# Nanobody substitutions against an MmcQ/YjbR family protein

The target was an MmcQ/YjbR family DNA-binding protein from Nocardioidaceae.

Target sequence: MLNRVVGGGWHDRLVSPSEPLSSHQVVEMSTTLPDVLLKEGVNWTNITFKGKGFAWVNHPENRAMIKAHHDERAALLATSPEVYEAGWATNSSAWVTVHLERADADEVFELLEEGWRMTATKKAIRALDESRG

Starting nanobody, numbered sequentially along the chain: QVQLQESGGGSVQAGGSLRLSCVASGSDFRLIDADWYRQAPGKQRELVAGISSGGVQTYGDFVKGRFTISRDNAKNTVYLQMDSLKPEDTAVYYCAAVILEESGTVDDYWGHGTQVTVSS

This is the structural model for those sequences.
């Protein structure tokens, strides 16, 4: 299960419904995952595992694109179309676009970690799992 | 490899209009953000207009409502509609884009430029 941000700030008692999730918070969440490296553009951040991208955020539009399994992407689009829209997809990879102002922070972190798991080495995944006991 | 190609430049009299196009081509990519820049002889390159993947538009102050940026995602194409052209709009116009590749890598790409000449 995903860990809460240090200080417990995004646990359900500390995450206010009136404070929408921001793209900067998504970048901050992503850095809690091992070996995340950020590549910065003028108005965007590419979130990578050692240079291999699994998420991208657009700061002015407060939107993210996150790598996802095809089945999970399809489920998100079907159940929460006001939050998620189709991103880019090929036979081998898929991305979901997230309107962060409408998104649940815990759900976005789960998506970020799954994207990381799709991109990280098996060794890094095992190390993360072991660190959580 | 992704390539950007501008078109639609040319010569026009003051008060006229031109429509620039920028087509991104390649395999397994997505056009995220796109911008038009311009550079006149002896001047610094300057932002004319930008458009995000979600359609958010920005414009340089000198544009003053005369230009409109738009995009057609199905064609991987970005447009600049230029109306009420003035001689000071004479410049080479460049397309720039932020591209997401299959690997998840994001980077900036530039076109070769297209000349716009406005005569009085």

All structures and binding effects described here were computed rather than measured.

## CDR2 and CDR1

The first candidate changed the binder's serine 52 to alanine, and predicted binding was essentially unchanged. Ser52, in CDR2, had hydrogen-bonded to Glu61 in a target loop, whereas alanine only grazed it. That bond apparently contributed little, and the starting design was kept.

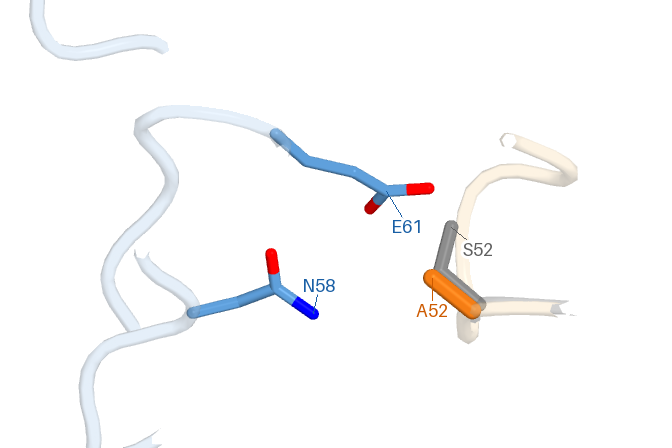
Serine 52 to alanine near target Asn58 and Glu61, with the old side chain gray, the new one orange and target residues blue. The close-ups each come from a single predicted structure, whose polar contacts are dashed; the text follows the consensus of the predictions, so the two can differ.

Substituting aspartate 28 to glutamine in CDR1 also left predicted affinity about level. Aspartate had brushed the target's Trp88 and Thr90, and glutamine brushed only Trp88. Neither engaged the target firmly, and the substitution was set aside.

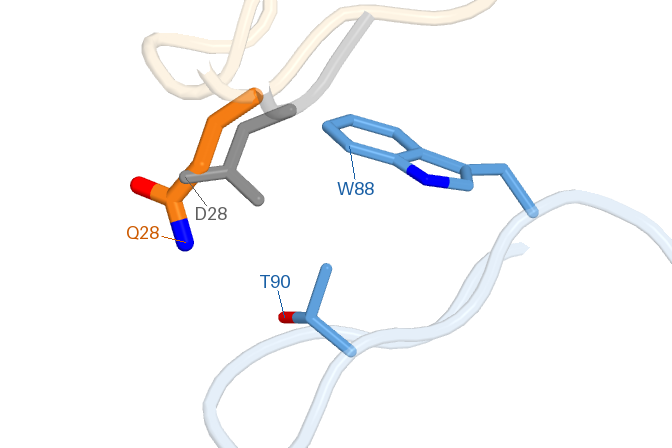
Aspartate 28 to glutamine, with target Trp88 and Thr90.

## CDR3 and the tryptophan surface

With glutamate 101 to proline, the candidate matched the starting design in silico. Both residues made only glancing contact with target Trp88. The binder's Val98 gained packing against target Trp56, without evident benefit, and Glu101 stayed.

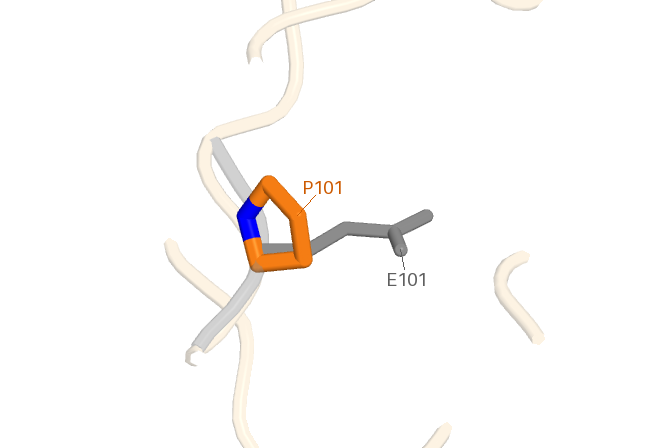
Glutamate 101 to proline, with no target residue close enough to be drawn.

Changing glutamate 102 to asparagine made no clear difference to predicted binding. Glutamate's hydrogen bond to target Ser92 disappeared, and asparagine found no steady partner. This bond also seemed dispensable, and the starting design remained the best so far.

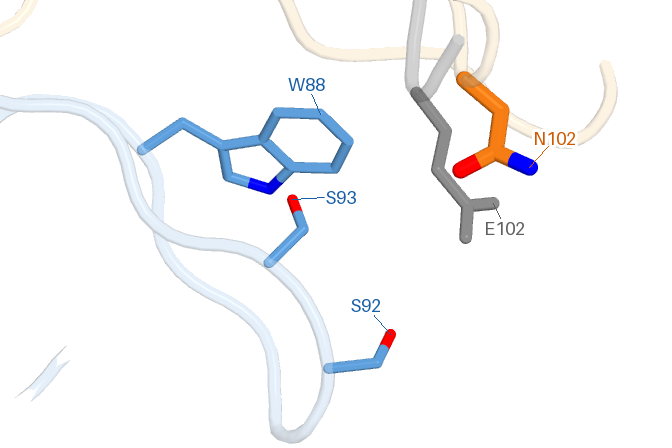
Glutamate 102 to asparagine, with target Trp88, Ser92 and Ser93.

Valine 106 to tyrosine was predicted to destabilize the complex and was dropped. Val106 had nestled against the target's Trp44, Asn46 and Trp56 while its backbone hydrogen-bonded to Lys39 and Asn46. With tyrosine the pose shifted, those bonds vanished, and the ring lay against target Trp56, Met65 and Trp95. New contacts from binder Asp35, Tyr37 and Val98 did not compensate. The ring was probably too large for valine's site.

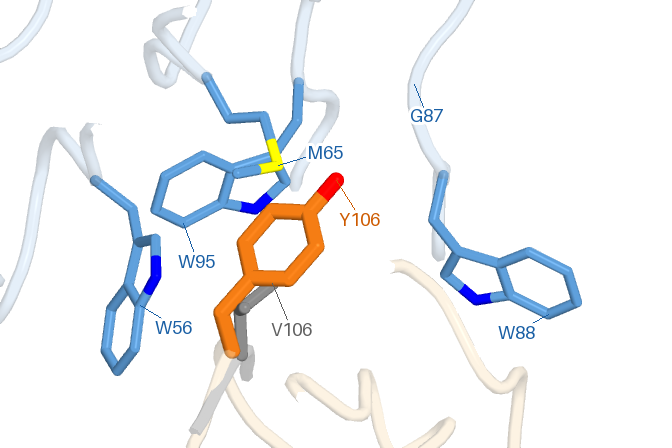
Valine 106 to tyrosine, with the old binder laid onto the new pose and target Trp56, Met65, Gly87, Trp88 and Trp95 drawn.

## CDR2 and the far side of CDR3

The next candidate paired serine 52 to threonine with glycine 54 to serine, and predicted affinity held steady. Thr52 rested against target Glu61 in place of the hydrogen bond, while Ser54 lost glycine's faint contact with target Glu61 and Arg63. Neither substitution was carried forward.

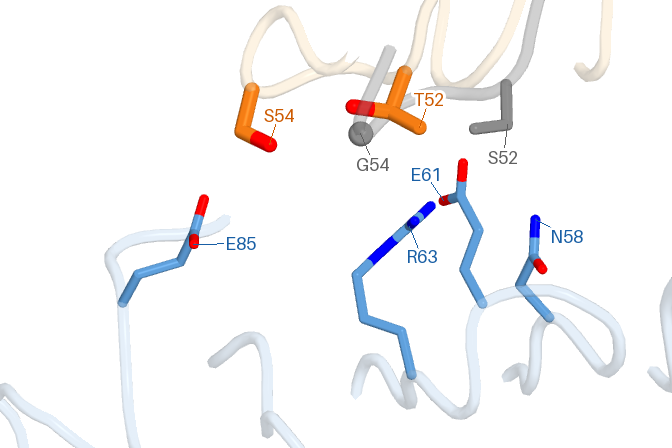
Serine 52 to threonine and glycine 54 to serine, with target Asn58, Glu61, Arg63 and Glu85.

Serine 53 to aspartate, together with aspartate 107 to tyrosine, gave stronger predicted binding and became the best design so far. Position 53 stayed peripheral, trading light contact with target Glu61 and Arg63 for light contact with Arg63, Met65 and Thr97. In CDR3, Asp107's salt bridge to target Lys39 gave way to tyrosine packing against that lysine. An aromatic ring can cover a lysine's hydrocarbon stem, but this candidate alone could not apportion the gain.

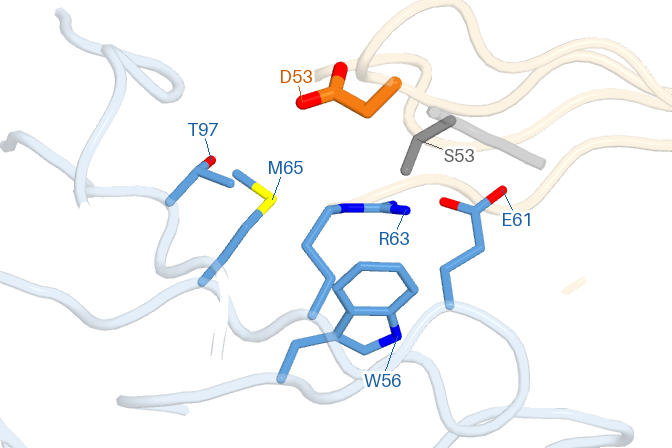
Serine 53 to aspartate, with target Trp56, Glu61, Arg63, Met65 and Thr97.

## The CDR3 contact with Trp44 and Asn46

Predicted affinity fell sharply when valine 106 to aspartate was tried on that new design. No reliable pose emerged, so there were no new contacts to compare. Putting a charge where valine had sat against target Trp44 and Trp56 was plausibly costly, and the substitution was discarded.

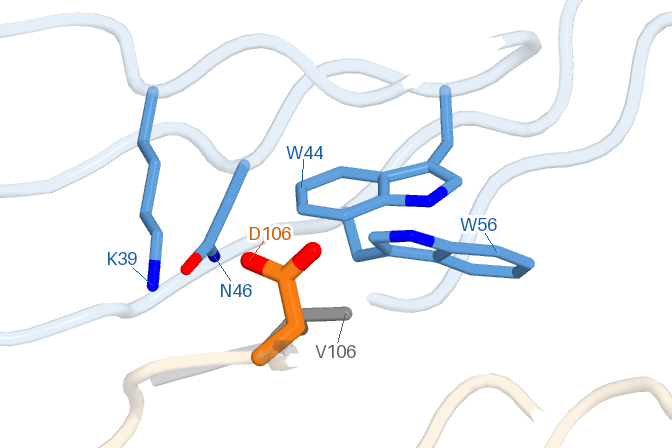
Valine 106 to aspartate, with the variant laid onto the earlier design's pose and target Lys39, Trp44, Asn46 and Trp56 drawn.

Valine 106 to proline underperformed by a wide margin in silico. Again the binder could not be placed with confidence. Proline lacks a backbone NH and restricts the chain, which may have been incompatible with the backbone bonds to target Lys39 and Asn46. Val106 was retained.

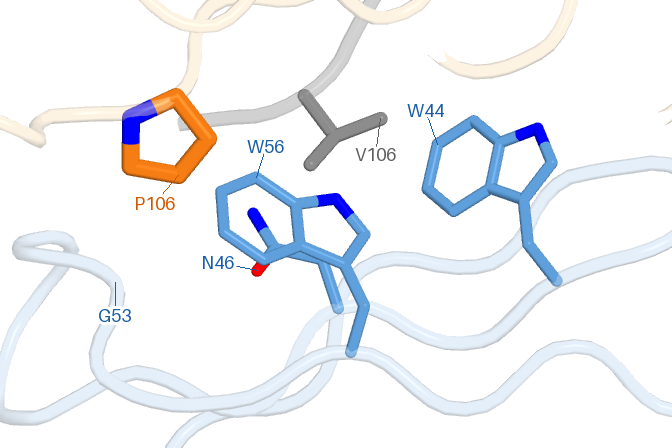
Valine 106 to proline, with target Trp44, Asn46, Gly53 and Trp56.

## CDR1 and CDR3 around Trp88 and Trp95

For arginine 30 to tyrosine, predicted binding was improved. Arg30, in CDR1, had leaned on target Trp88, and tyrosine kept that contact while adding Met65. A flat, largely nonpolar ring likely suited this patch better than a flexible, charged chain. This became the best design so far, carrying Tyr30, Asp53 and Tyr107.

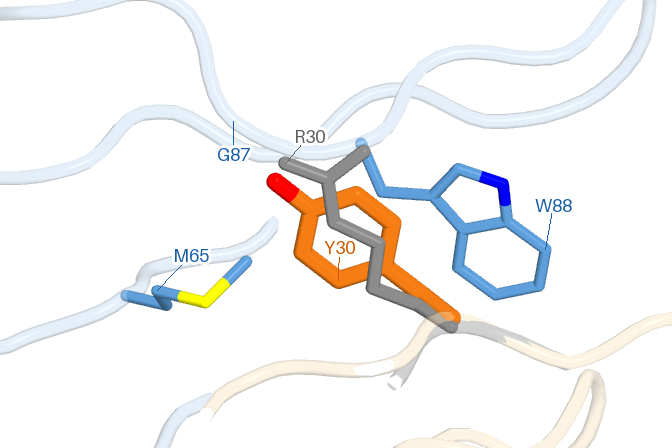
Arginine 30 to tyrosine, with target Met65, Gly87 and Trp88.

Glycine 104 to lysine was predicted to destabilize the complex severely. The glycine's backbone hydrogen bond to target Asn46 was lost, as was the backbone pairing of binder Ser103 with target Gly53. The lysine also sat near the target's Lys67. Charge repulsion and a disturbed CDR3 backbone could both have contributed, and glycine stayed.

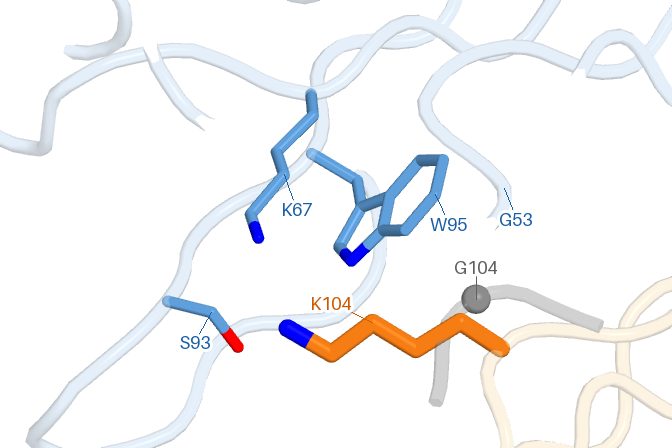
Glycine 104 to lysine, with target Gly53, Lys67, Ser93 and Trp95.

Predicted binding was weaker with leucine 100 to phenylalanine. Leu100 had fitted against target Trp88 and Trp95, and phenylalanine touched both plus Met65. However, binder Ile32 lost its own contact with Met65, and binder Asp108 lost a hydrogen bond to the backbone of target Val42. The larger ring seemed to displace its neighbors, and it was not kept.

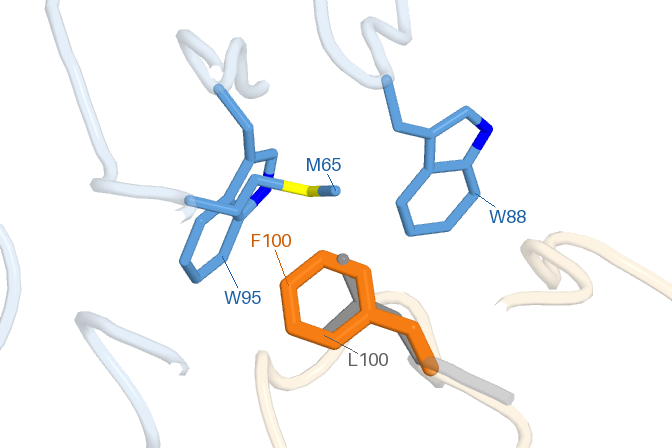
Leucine 100 to phenylalanine, with target Met65, Trp88 and Trp95.

Combining leucine 100 to phenylalanine with tyrosine 107 to leucine greatly reduced predicted binding. Phe100 made the same contacts as before, but Leu107 no longer held target Lys39. Binder Ile32 again left Met65, and binder Asp33 lost its hydrogen bond to target Asn58. Asp33 also moved away from the like-charged target Glu61, which binder Ser52 and Val56 now contacted. The drop exceeded that for Phe100 alone, suggesting that Tyr107 mattered, and the pair was rejected.

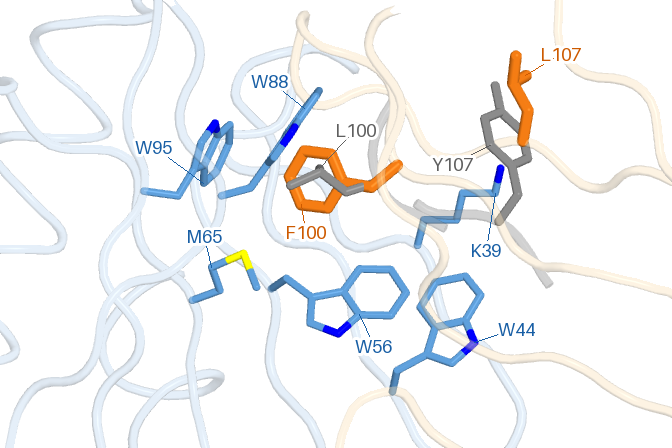
Leucine 100 to phenylalanine and tyrosine 107 to leucine, with target Lys39, Trp44, Trp56, Met65, Trp88 and Trp95.

A candidate with aspartate 28 to serine and leucine 100 to asparagine fell far below the best design so far in predicted affinity. Position 28 remained marginal, skimming target Trp88 and now Thr90. Asn100 kept target Trp88 but lost Trp95, and the binder's Ile32, Asp33, Ser52 and Val56 changed contacts as in the preceding candidate. A small polar residue among tryptophans was the likelier cause, though it was not tested alone. Both substitutions were dropped.

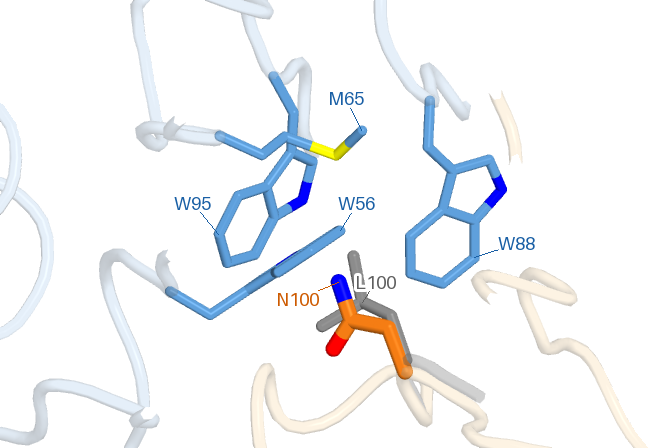
Leucine 100 to asparagine, with target Trp56, Met65, Trp88 and Trp95.

## Positions bordering Arg63 and Met65

Aspartate 53 to serine, which restored the starting residue, outperformed the best design so far in silico and replaced it. By this stage Asp53 had formed a salt bridge with target Arg63, whereas serine made no lasting contact, so these contacts did not explain the improvement. The result did suggest that Tyr107 had supplied the earlier paired gain.

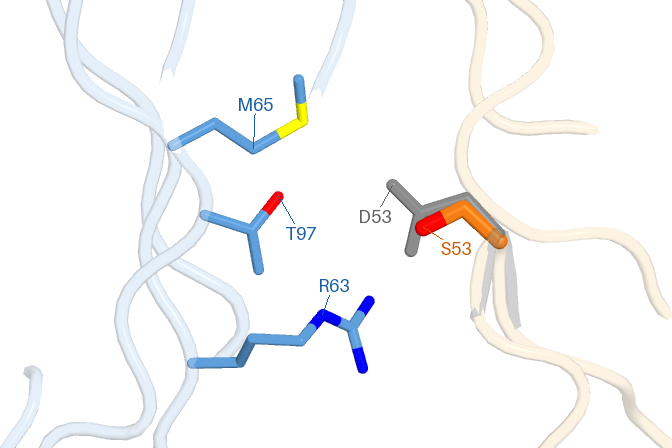
Aspartate 53 to serine, with target Arg63, Met65 and Thr97.

Predicted affinity fell with tyrosine 30 to aspartate. Tyrosine had by now spread across target Met65, Gly87 and Trp88, while aspartate reached only Trp88. As with arginine, a charged side chain covered less of this patch, which probably explained why Tyr30 remained preferable.

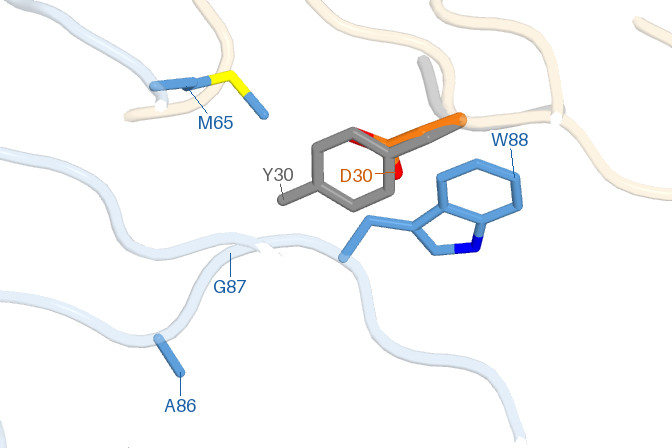
Tyrosine 30 to aspartate, with target Met65, Ala86, Gly87 and Trp88.

Leucine 100 to proline underperformed in silico. Proline touched target Trp88 but not Trp95. Binder Thr58 gained a hydrogen bond to target Glu61, and binder Asp33 moved away from that glutamate, but neither change made up the loss. Leucine apparently had the reach to span both tryptophans without phenylalanine's bulk, and it was kept.

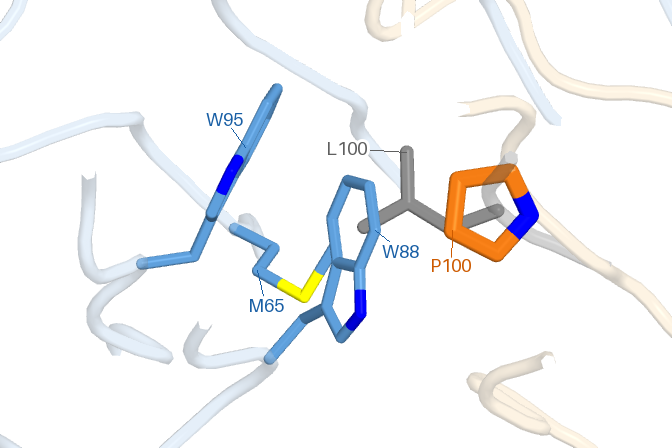
Leucine 100 to proline, with target Met65, Trp88 and Trp95.

## The resulting complex

The best design overall differed from the start by arginine 30 to tyrosine and aspartate 107 to tyrosine. Its predicted binding was much stronger, and its interface was modelled with confidence.

Final sequence: QVQLQESGGGSVQAGGSLRLSCVASGSDFYLIDADWYRQAPGKQRELVAGISSGGVQTYGDFVKGRFTISRDNAKNTVYLQMDSLKPEDTAVYYCAAVILEESGTVYDYWGHGTQVTVSS

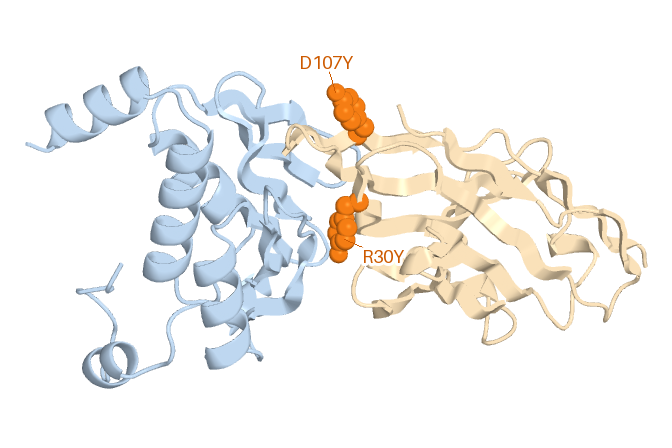
The whole final complex, with the target pale blue, the binder pale orange and the side chains that differ from the start as orange spheres.

## What this target wants from a binder

The predictions favored well-fitted nonpolar side chains over the target's tryptophan-rich strands. At binder position 106 they favored a compact valine against target Trp44 and Trp56, and at 100 a leucine spanning Trp88 and Trp95. Tyrosine was preferred at 30, over target Met65, Gly87 and Trp88, and at 107, against target Lys39. Binder Ile32 and Val98 added packing on target Trp56, though neither was varied.

The predictions also favored an undisturbed CDR3 backbone, with Ser103 bonded to target Gly53, Gly104 to Asn46, and Val106 to Lys39 and Asn46. Further untested support came from binder Asp33 at target Asn58 and Arg63, Thr105 at Lys39 and Gly51, and Asp108 at Val42 and Trp44.

They disfavored aromatic bulk or proline at binder positions 100 and 106, aspartate at 30, 53 or 106, lysine at 104, and probably asparagine at 100 and leucine at 107. Positions 28, 52, 54, 101 and 102 tolerated the substitutions tried in the starting design. Salt bridges were a poor guide to predicted affinity, since the best design did without those at 53 and 107.